# Minibinder variants against a Streptomyces Aha1-like domain protein

The target is the Activator of Hsp90 ATPase homologue 1/2-like C-terminal domain-containing protein from Streptomyces.

Target sequence: MNTDSQAPVPGGVPYGTARSSADGAAHTVGFELTFPHPLESVWAAVATPAGLRGWLAAADRFEPGPGGAVTLRWRDGAPDGDPAPAPGRITAWSRRRLAEYTVDARGSFGFTLRGALDDDRTRVRFRNDFTGDAEHLLDALADWHQHFELLSEELYGRPVDWAAWTPERFAELRAQYAARV

Starting minibinder sequence: GFTEDEWDVLYDRRRAAYRAEFDRLQAIVDEARAAGASPEEVARIEREARARQQELWRILDRLQDSFEEDPSLDFEDALARLEEGVEEFLRR

The predicted pose of the binder on its target:
């Protein structure tokens, strides 16, 4: 019987991948994830204000459906706990299947969900398209990786304690991604 | 059923269709503002744009449902139906 602690997945999240344009200015970051949780639970985590708050961002505004308004407050890196609102839009939507957001300099990021064999596991394909330099690409890979570690905790009922947030895990992941490039 | 890669293609096409229609409708709203339309007229145009976006959403969701309900459906036929649905919507 294999244990999850021996898999080459830092924090239980497989390493993300990236593609960049020839001039190095446009990037697509991707993660392929499988969570041992039902489809509805994973959907709630990525597609509702209550779910997003526990691992990614507060949502001051969230109007489900294509073209809907969304305003996020990114919770990491805000030492006083009051990040500026980032207005954006829902740019693709299909309940329990697909959610895509286009918000500030993060560009477009989205989640495609499929239930696994017996509905107790959920496959998530994540993609983020954005512009930036090579340092922004490393930041994005490490940042999304860490947030997916937090998503895993949220799905077990352990939402992040933002008051205790530190940049230490981000820096560790960033160094790992830099060594892989 | 379809492979994971085939489902990914269908979802990518849905993402692109939603995004293209969103951008087109936003341009209409922006043109109305630039032409000096009143706040009431802009709000009306925005409501019409959202209604059209939601119509596209309903069309694509019904297609998705049909793909999931028919395990014998060929992927190329599904993709053709998706493309046809988007083209038919755009002609309206």
């Amino acid at each position: 019987m294999n244990t999850d602690s021996q898999a080459p997945v830092p924090g239980g999240v497989p390493y993300g991948t990236a593609r960049s344009s020839a001039d190095g200015a446009a990037h697509t970051v991707g993660f392929e994830l499988t969570f041992p949780h039902p489809l509805e639970s994973v959907w709630a985590a990525v597609a509702t204000p209550a779910g997003l708050r526990g691992w990614l961002a507060a949502a001051d505004r969230f109007e489900p459906g294509p073209g809907g308004a969304v305003t996020l407050r990114w919770r990491d890196g805000a030492p006083d706990g009051d990040p500026a609102p980032a207005p954006g839009r829902i740019t693709a939507w299909s309940r329990r299947r697909l959610a895509e957001y286009t918000v500030d300099a993060r560009g477009s990021f989205g989640f495609t969900l499929r239930g696994a064999l017996d509905d107790d596991r959920t496959r998530v394909r994540f993609r983020n398209d954005f512009t930036g330099d090579a340092e922004h690409l490393l930041d994005a890979l490490a940042d999304w990786h860490q947030h997916f570690e937090l998503l895993s905790e949220e799905l077990y009922g352990r939402p992040v304690d933002w008051a205790a947030w530190t940049p230490e895990r981000f820096a560790e992941l960033r160094a790992q991604y830099a060594a892989r490039v | 059923g379809f492979t994971e890669d085939e489902w990914d293609v269908l979802y990518d096409r849905r993402r692109a269709a939603y995004r293209a229609e969103f951008d087109r409708l936003q341009a209409i709203v922006d043109e109305a503002r630039a032409a000096g339309a009143s706040p009431e007229e802009v709000a009306r145009i925005e409501r019409e744009a959202r209604a059209r976006q939601q119509e596209l959403w309903r069309i694509l969701d019904r297609l998705q449902d049909s793909f999931e309900e028919d395990p014998s459906l060929d992927f190329e036929d599904a993709l053709a139906r998706l493309e046809e649905g988007v083209e038919e919507f755009l002609r309206r």

All structures and outcomes here are computed predictions, not laboratory measurements.

## 1. Gln64Ile

With Gln64Ile, in the binder's second helix, the predicted interface is far worse than that of the starting design. Gln64 rests against target Arg97, whereas the isoleucine variant cannot be placed reliably on the target. A flexible, polar amide probably suits this charged neighbour better than a branched hydrocarbon does. The edit is dropped.

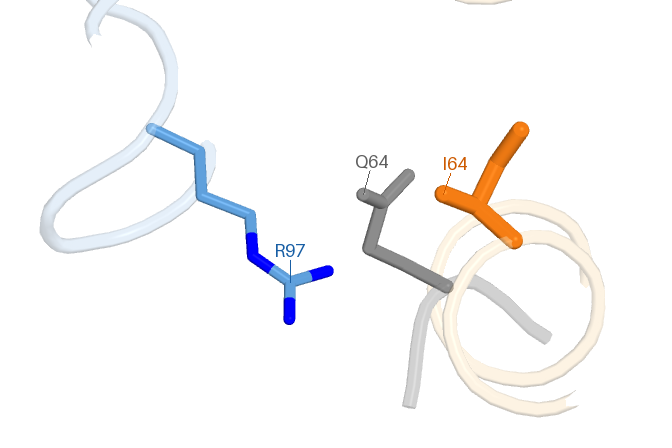
Gln64Ile beside target Arg97, with the old side chain in gray, the new one in orange and the target's residues in blue. Dashes in these pictures mark polar contacts in a single prediction; some don't hold up in repeat predictions, and the text doesn't count them.

## 2. Asp12Asn

Modelled with the target, the Asp12Asn variant appears to be a much weaker binder than the starting design, which stays in place. Asp12, in the first helix, forms salt bridges with target Arg125 and Arg127. Asparagine has nearly the same shape but no charge, so the uncertain docking of this variant suggests that the charge matters.

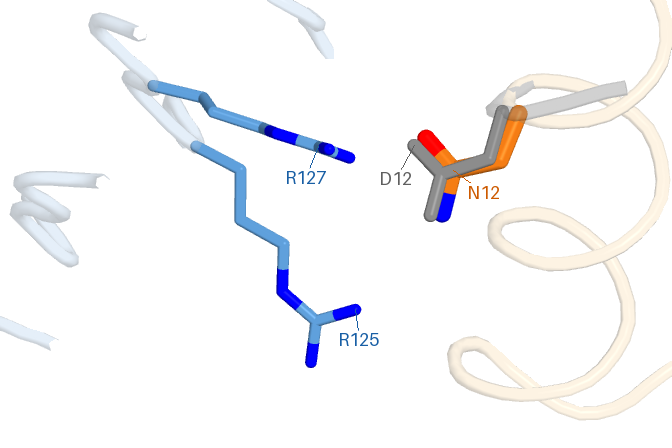
Asp12Asn with target Arg125 and Arg127.

## 3. Asp61Leu

Asp61Leu is predicted to leave the binder's hold far looser than in the best design so far. From the second helix, Asp61 makes a hydrogen bond to target Ser94 and a salt bridge with target Arg97. Leucine can make neither, which may be why no dependable complex emerges. Aspartate stays.

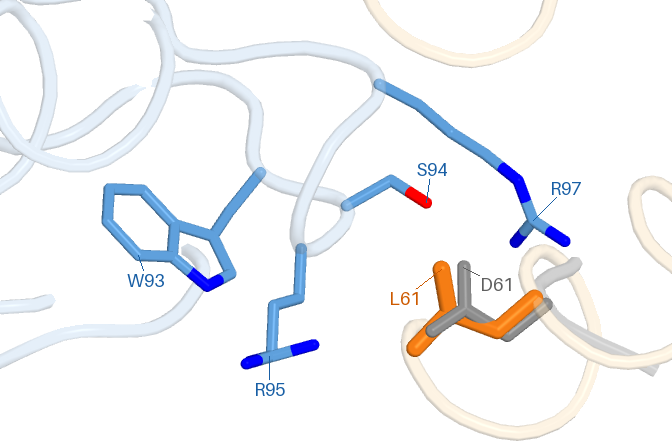
Asp61Leu laid onto the earlier design's pose, with target Trp93, Ser94, Arg95 and Arg97.

## 4. Glu4Gln

With Glu4Gln, predicted binding deteriorates sharply against the best design so far, and the edit is set aside. Glu4, near the start of the first helix, lies against target Arg123 and forms a salt bridge with it. Glutamine keeps the length, yet the binder's placement becomes uncertain, which points to a need for the negative charge.

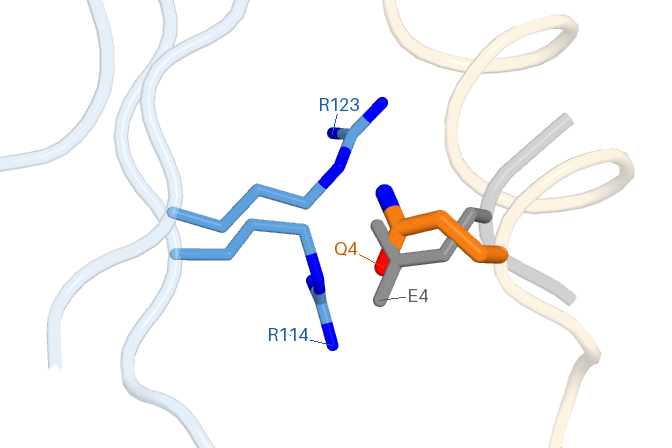
Glu4Gln near target Arg114 and Arg123.

## 5. Arg15Asn

The computed interface for Arg15Asn is far poorer than that of the best design so far. Arg15 reaches from the first helix across target Leu98, Glu100 and Arg127, pairing with the glutamate despite the like charge of Arg127. Asparagine is probably too short to cover this patch and lacks the charge to pair with Glu100. The variant has no convincing bound arrangement and is dropped.

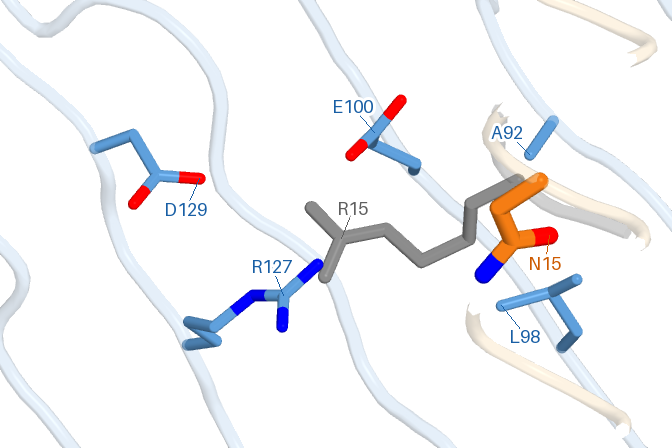
Arg15Asn laid onto the earlier design's pose, with target Ala92, Leu98, Glu100, Arg127 and Asp129.

## 6. Glu4Tyr

In the modelled complex, Glu4Tyr seems a much weaker binder than the best design so far. Tyrosine cannot reproduce the salt bridge to target Arg123, and the binder's position is left in doubt. Aromatic rings can stack on arginine, but that apparently does not replace charge pairing here, so Glu4 is retained.

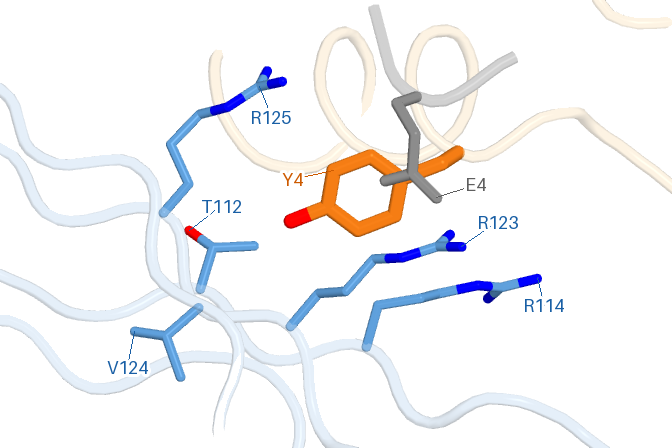
Glu4Tyr with target Thr112, Arg114, Arg123, Val124 and Arg125.

## 7. Tyr11Gly

Tyr11Gly leaves the predicted hold looser than in the best design so far and is not kept. Tyr11, in the first helix, nestles against target Arg97, Thr112 and Arg114, while glycine makes no consistent contact. Losing the ring's packing surface is the likely cost, and glycine's flexibility may also destabilize the helix.

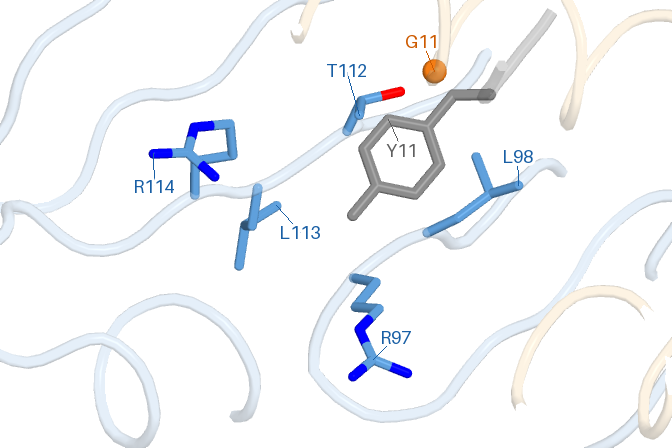
Tyr11Gly facing target Arg97, Leu98, Thr112, Leu113 and Arg114.

## 8. Arg50Ser

With Arg50Ser, computed binding falls far below that of the best design so far. Arg50, in the second helix, forms a salt bridge with target Glu63 and leans on target Gly67, though it also sits near the positive target Arg89. The serine variant finds no reliable placement and is discarded. Any relief from repulsion seems to be outweighed by the lost reach and charge pairing.

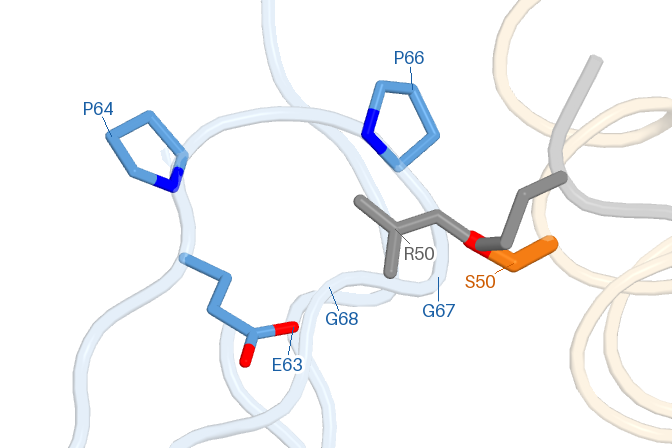
Arg50Ser beside target Glu63, Pro64, Pro66, Gly67 and Gly68.

## 9. Asp12Lys

The interface for Asp12Lys is expected to be far worse than that of the best design so far. The edit puts a positive charge where aspartate pairs with target Arg125 and Arg127, and no clear binding mode results. Repulsion may contribute, but neutral asparagine also fares badly, so losing the acid could be explanation enough. Asp12 stays.

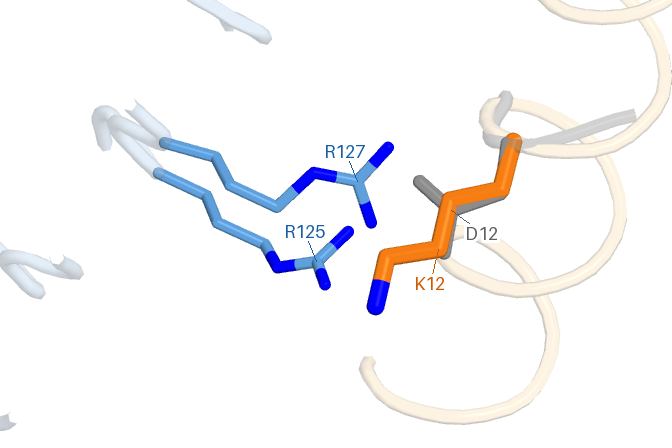
Asp12Lys laid onto the earlier design's pose, with target Arg125 and Arg127.

## 10. Arg19Leu

As modelled, the Arg19Leu variant looks like a much weaker binder than the best design so far and is dropped. Binder Arg19, in the first helix, makes a hydrogen bond to target Ser108. Leucine is shorter and has no polar tip, which plausibly accounts for the poorly defined complex.

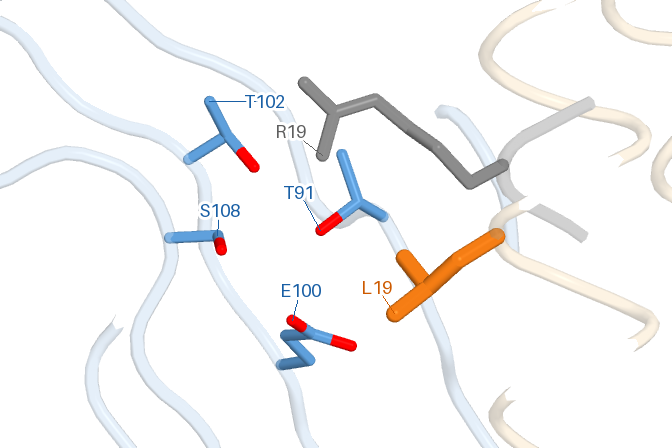
Arg19Leu with target Thr91, Glu100, Thr102 and Ser108.

## 11. Arg15His

Arg15His loosens the predicted hold relative to the best design so far, so arginine is retained. Histidine still touches target Glu100, but a hydrogen bond replaces the salt bridge, and the packing against target Leu98 and Arg127 disappears. Binder Asp61 also loses its salt bridge to target Arg97. Histidine appears to do part of arginine's job, consistent with a milder setback than asparagine causes.

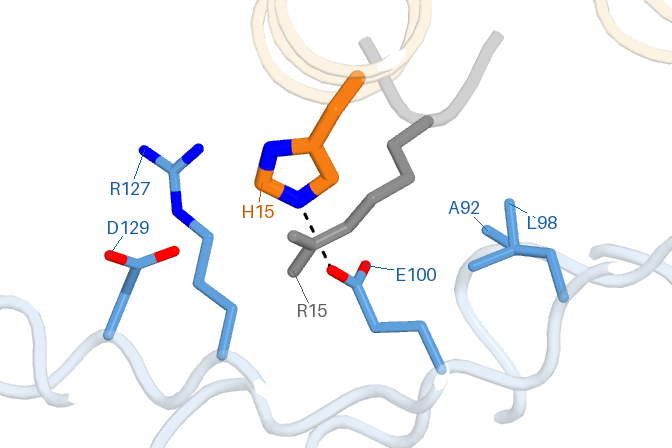
Arg15His among target Ala92, Leu98, Glu100, Arg127 and Asp129.

## 12. Asp12Leu

With Asp12Leu, predicted binding drops steeply from that of the best design so far. Leucine offers no charge to target Arg125 and Arg127, and the variant cannot be docked with any certainty. The edit is discarded. Amide, basic and hydrophobic replacements all do much worse here, which supports a need for the carboxylate.

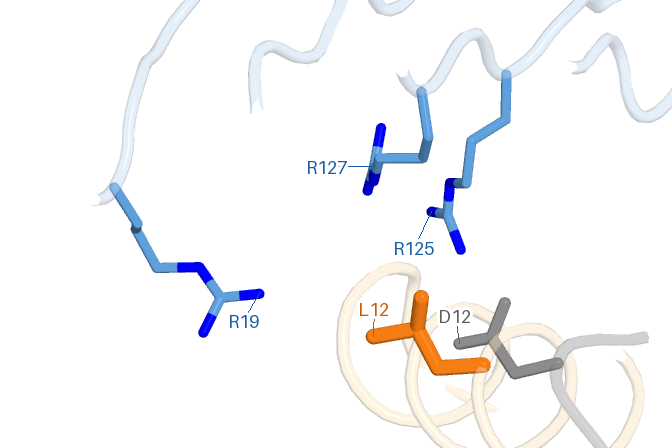
Asp12Leu with the target's Arg19, Arg125 and Arg127.

## 13. Asp5Ala

The predicted interface for Asp5Ala is better than that of the best design so far, which up to here is still the starting design. Neither aspartate nor alanine makes a lasting target contact from this site early in the first helix, so direct contacts do not explain the gain. Alanine's preference for helices may help to position neighbouring side chains. Asp5Ala is carried forward.

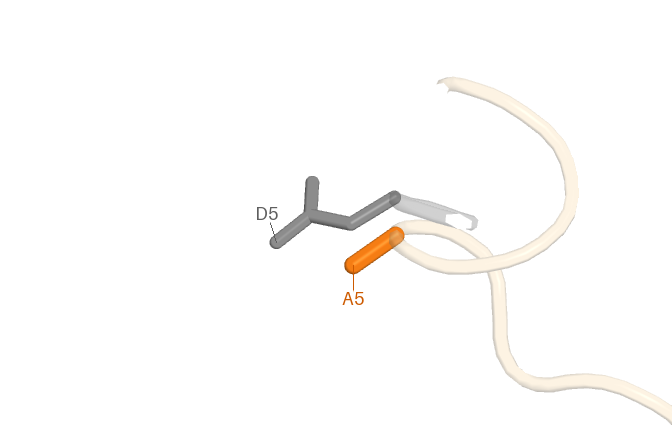
Asp5Ala, with no target residue close enough to be drawn.

## 14. Arg19Ala

Modelled in complex, Arg19Ala seems to bind much more weakly than the best design so far, which now carries Ala5. In that design, binder Arg19 makes its hydrogen bond to target Thr102. Alanine leaves the binder without a trustworthy placement and is not kept. Together with the leucine result, this suggests that the site needs a long side chain able to form hydrogen bonds.

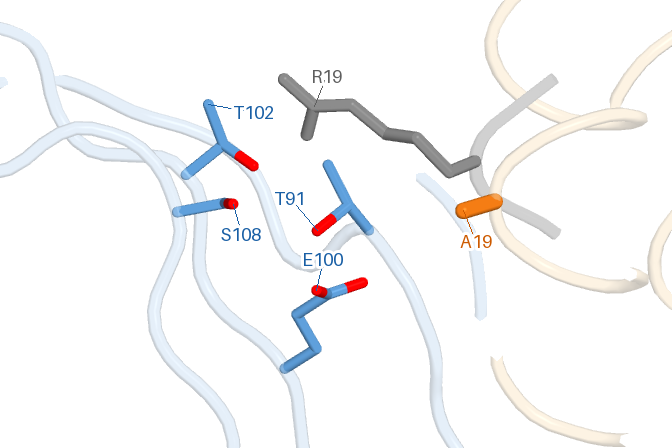
Arg19Ala near target Thr91, Glu100, Thr102 and Ser108.

## 15. Gln53Ser

Gln53Ser leaves the computed hold far looser than in the best design so far. Gln53, in the second helix, sits against target Pro66 in a loop and makes a hydrogen bond to the backbone of target Gly67. Serine is also polar but probably cannot span the gap. The variant's bound position is unresolved, and glutamine stays.

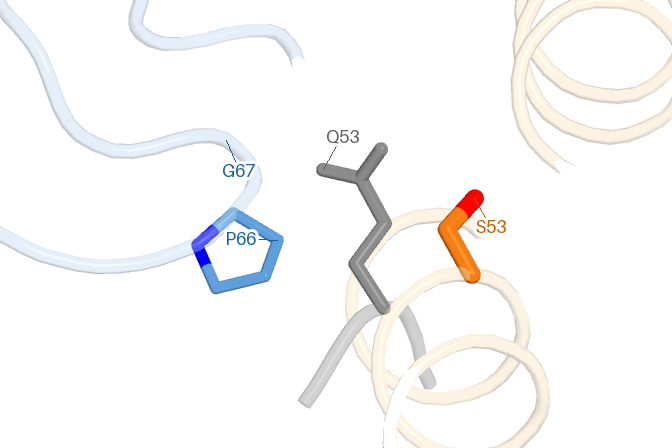
Gln53Ser beside target Pro66 and Gly67.

## 16. Glu68Asp

With Glu68Asp, predicted binding deteriorates relative to the best design so far, and the edit is dropped. Either acid forms a salt bridge from the second helix to target Arg97. In the variant, however, binder Asp61 loses its own bridge to Arg97, and binder Arg14 no longer lies near that like charge. The shorter acid may draw Arg97 into a position where it is less easily shared.

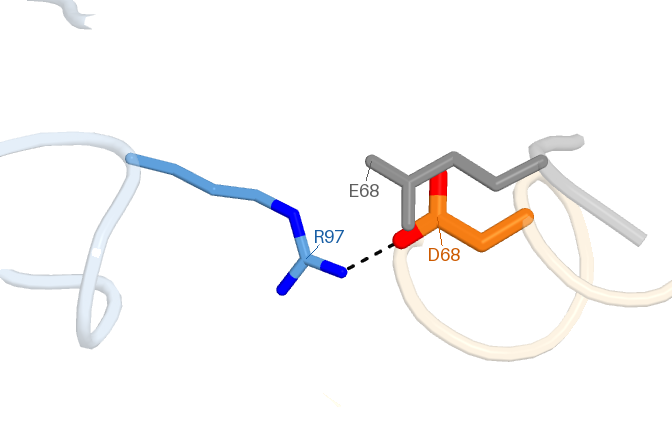
Glu68Asp with target Arg97.

## 17. Glu4Trp

The modelled interface for Glu4Trp is far worse than that of the best design so far. In that design, Glu4 forms salt bridges with both target Arg114 and Arg123. The tryptophan variant has no well-supported bound structure and is set aside. As with glutamine and tyrosine, the missing negative charge is the simplest explanation.

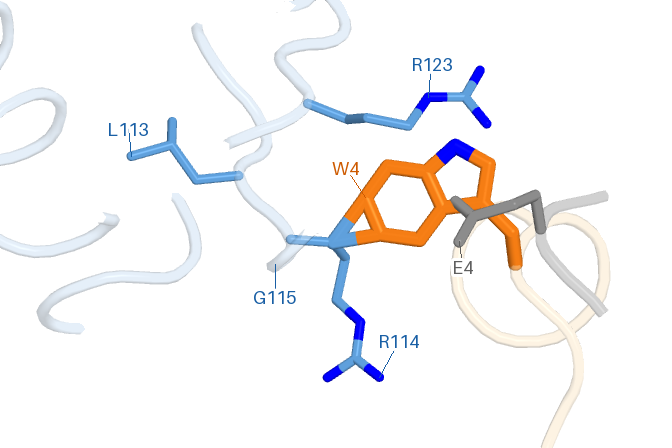
Glu4Trp near target Leu113, Arg114, Gly115 and Arg123.

## 18. Tyr18Gly

Modelled with the target, the Tyr18Gly variant appears to be a stronger binder than the best design so far, and the edit is carried forward. Tyr18, in the first helix, lies against target Ala92 and Leu98, whereas glycine only grazes target Thr91. Elsewhere, binder Trp57 gains packing against target Ser94 and Leu98, and binder Gln26 gains a hydrogen bond to target Arg89. Removing the ring may let the helices settle differently, with the tryptophan taking over part of the vacated surface.

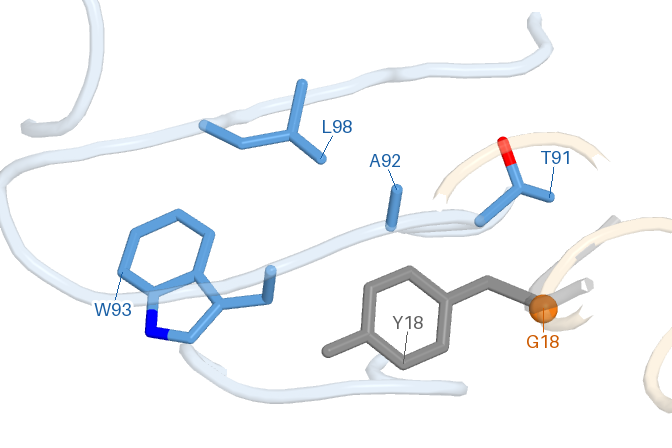
Tyr18Gly with target Thr91, Ala92, Trp93 and Leu98.

## The resulting design

The best design overall combines Asp5Ala and Tyr18Gly. Its interface is predicted with confidence, and it ranks far above the starting design.

Final sequence: GFTEAEWDVLYDRRRAAGRAEFDRLQAIVDEARAAGASPEEVARIEREARARQQELWRILDRLQDSFEEDPSLDFEDALARLEEGVEEFLRR

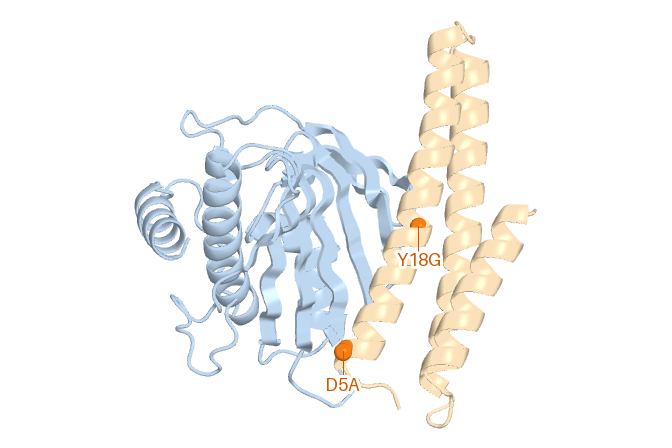
The whole final complex, with the target in pale blue, the binder in pale orange and the Asp5Ala and Tyr18Gly sites as orange spheres.

## What this target wants from a binder

The predictions favor acidic side chains facing the arginines on the target's strands. On the first helix, Glu4, Asp8 and Asp12 engage the patch formed by target Arg114, Arg123 and Arg125. On the second, Asp61, Asp65 and Glu68 share target Arg97, with Gln64 alongside. Length appears to count as well as charge, since glutamate does better than aspartate at binder position 68.

Elsewhere, the predictions favor long polar side chains. Binder Arg15 and Arg50 pair with target Glu100 and Glu63, respectively, while binder Arg19 reaches target Thr102 and binder Gln53 meets target Pro66. The binder's Trp7, Tyr11, Phe22 and Trp57 supply aromatic packing. Of those four, only Tyr11 is tested by an edit, so the roles of the others, like those of Asp8 and Asp65, rest on modelled contacts alone.

The edits to avoid are those that remove the acids at binder positions 4, 12 and 61, shorten the contacting arginines or Gln53, put isoleucine at 64, or strip the ring from 11. Small residues are favored at particular sites: alanine at 5, which makes no steady contact, and glycine at 18, where less bulk may let binder Trp57 cover more of the target.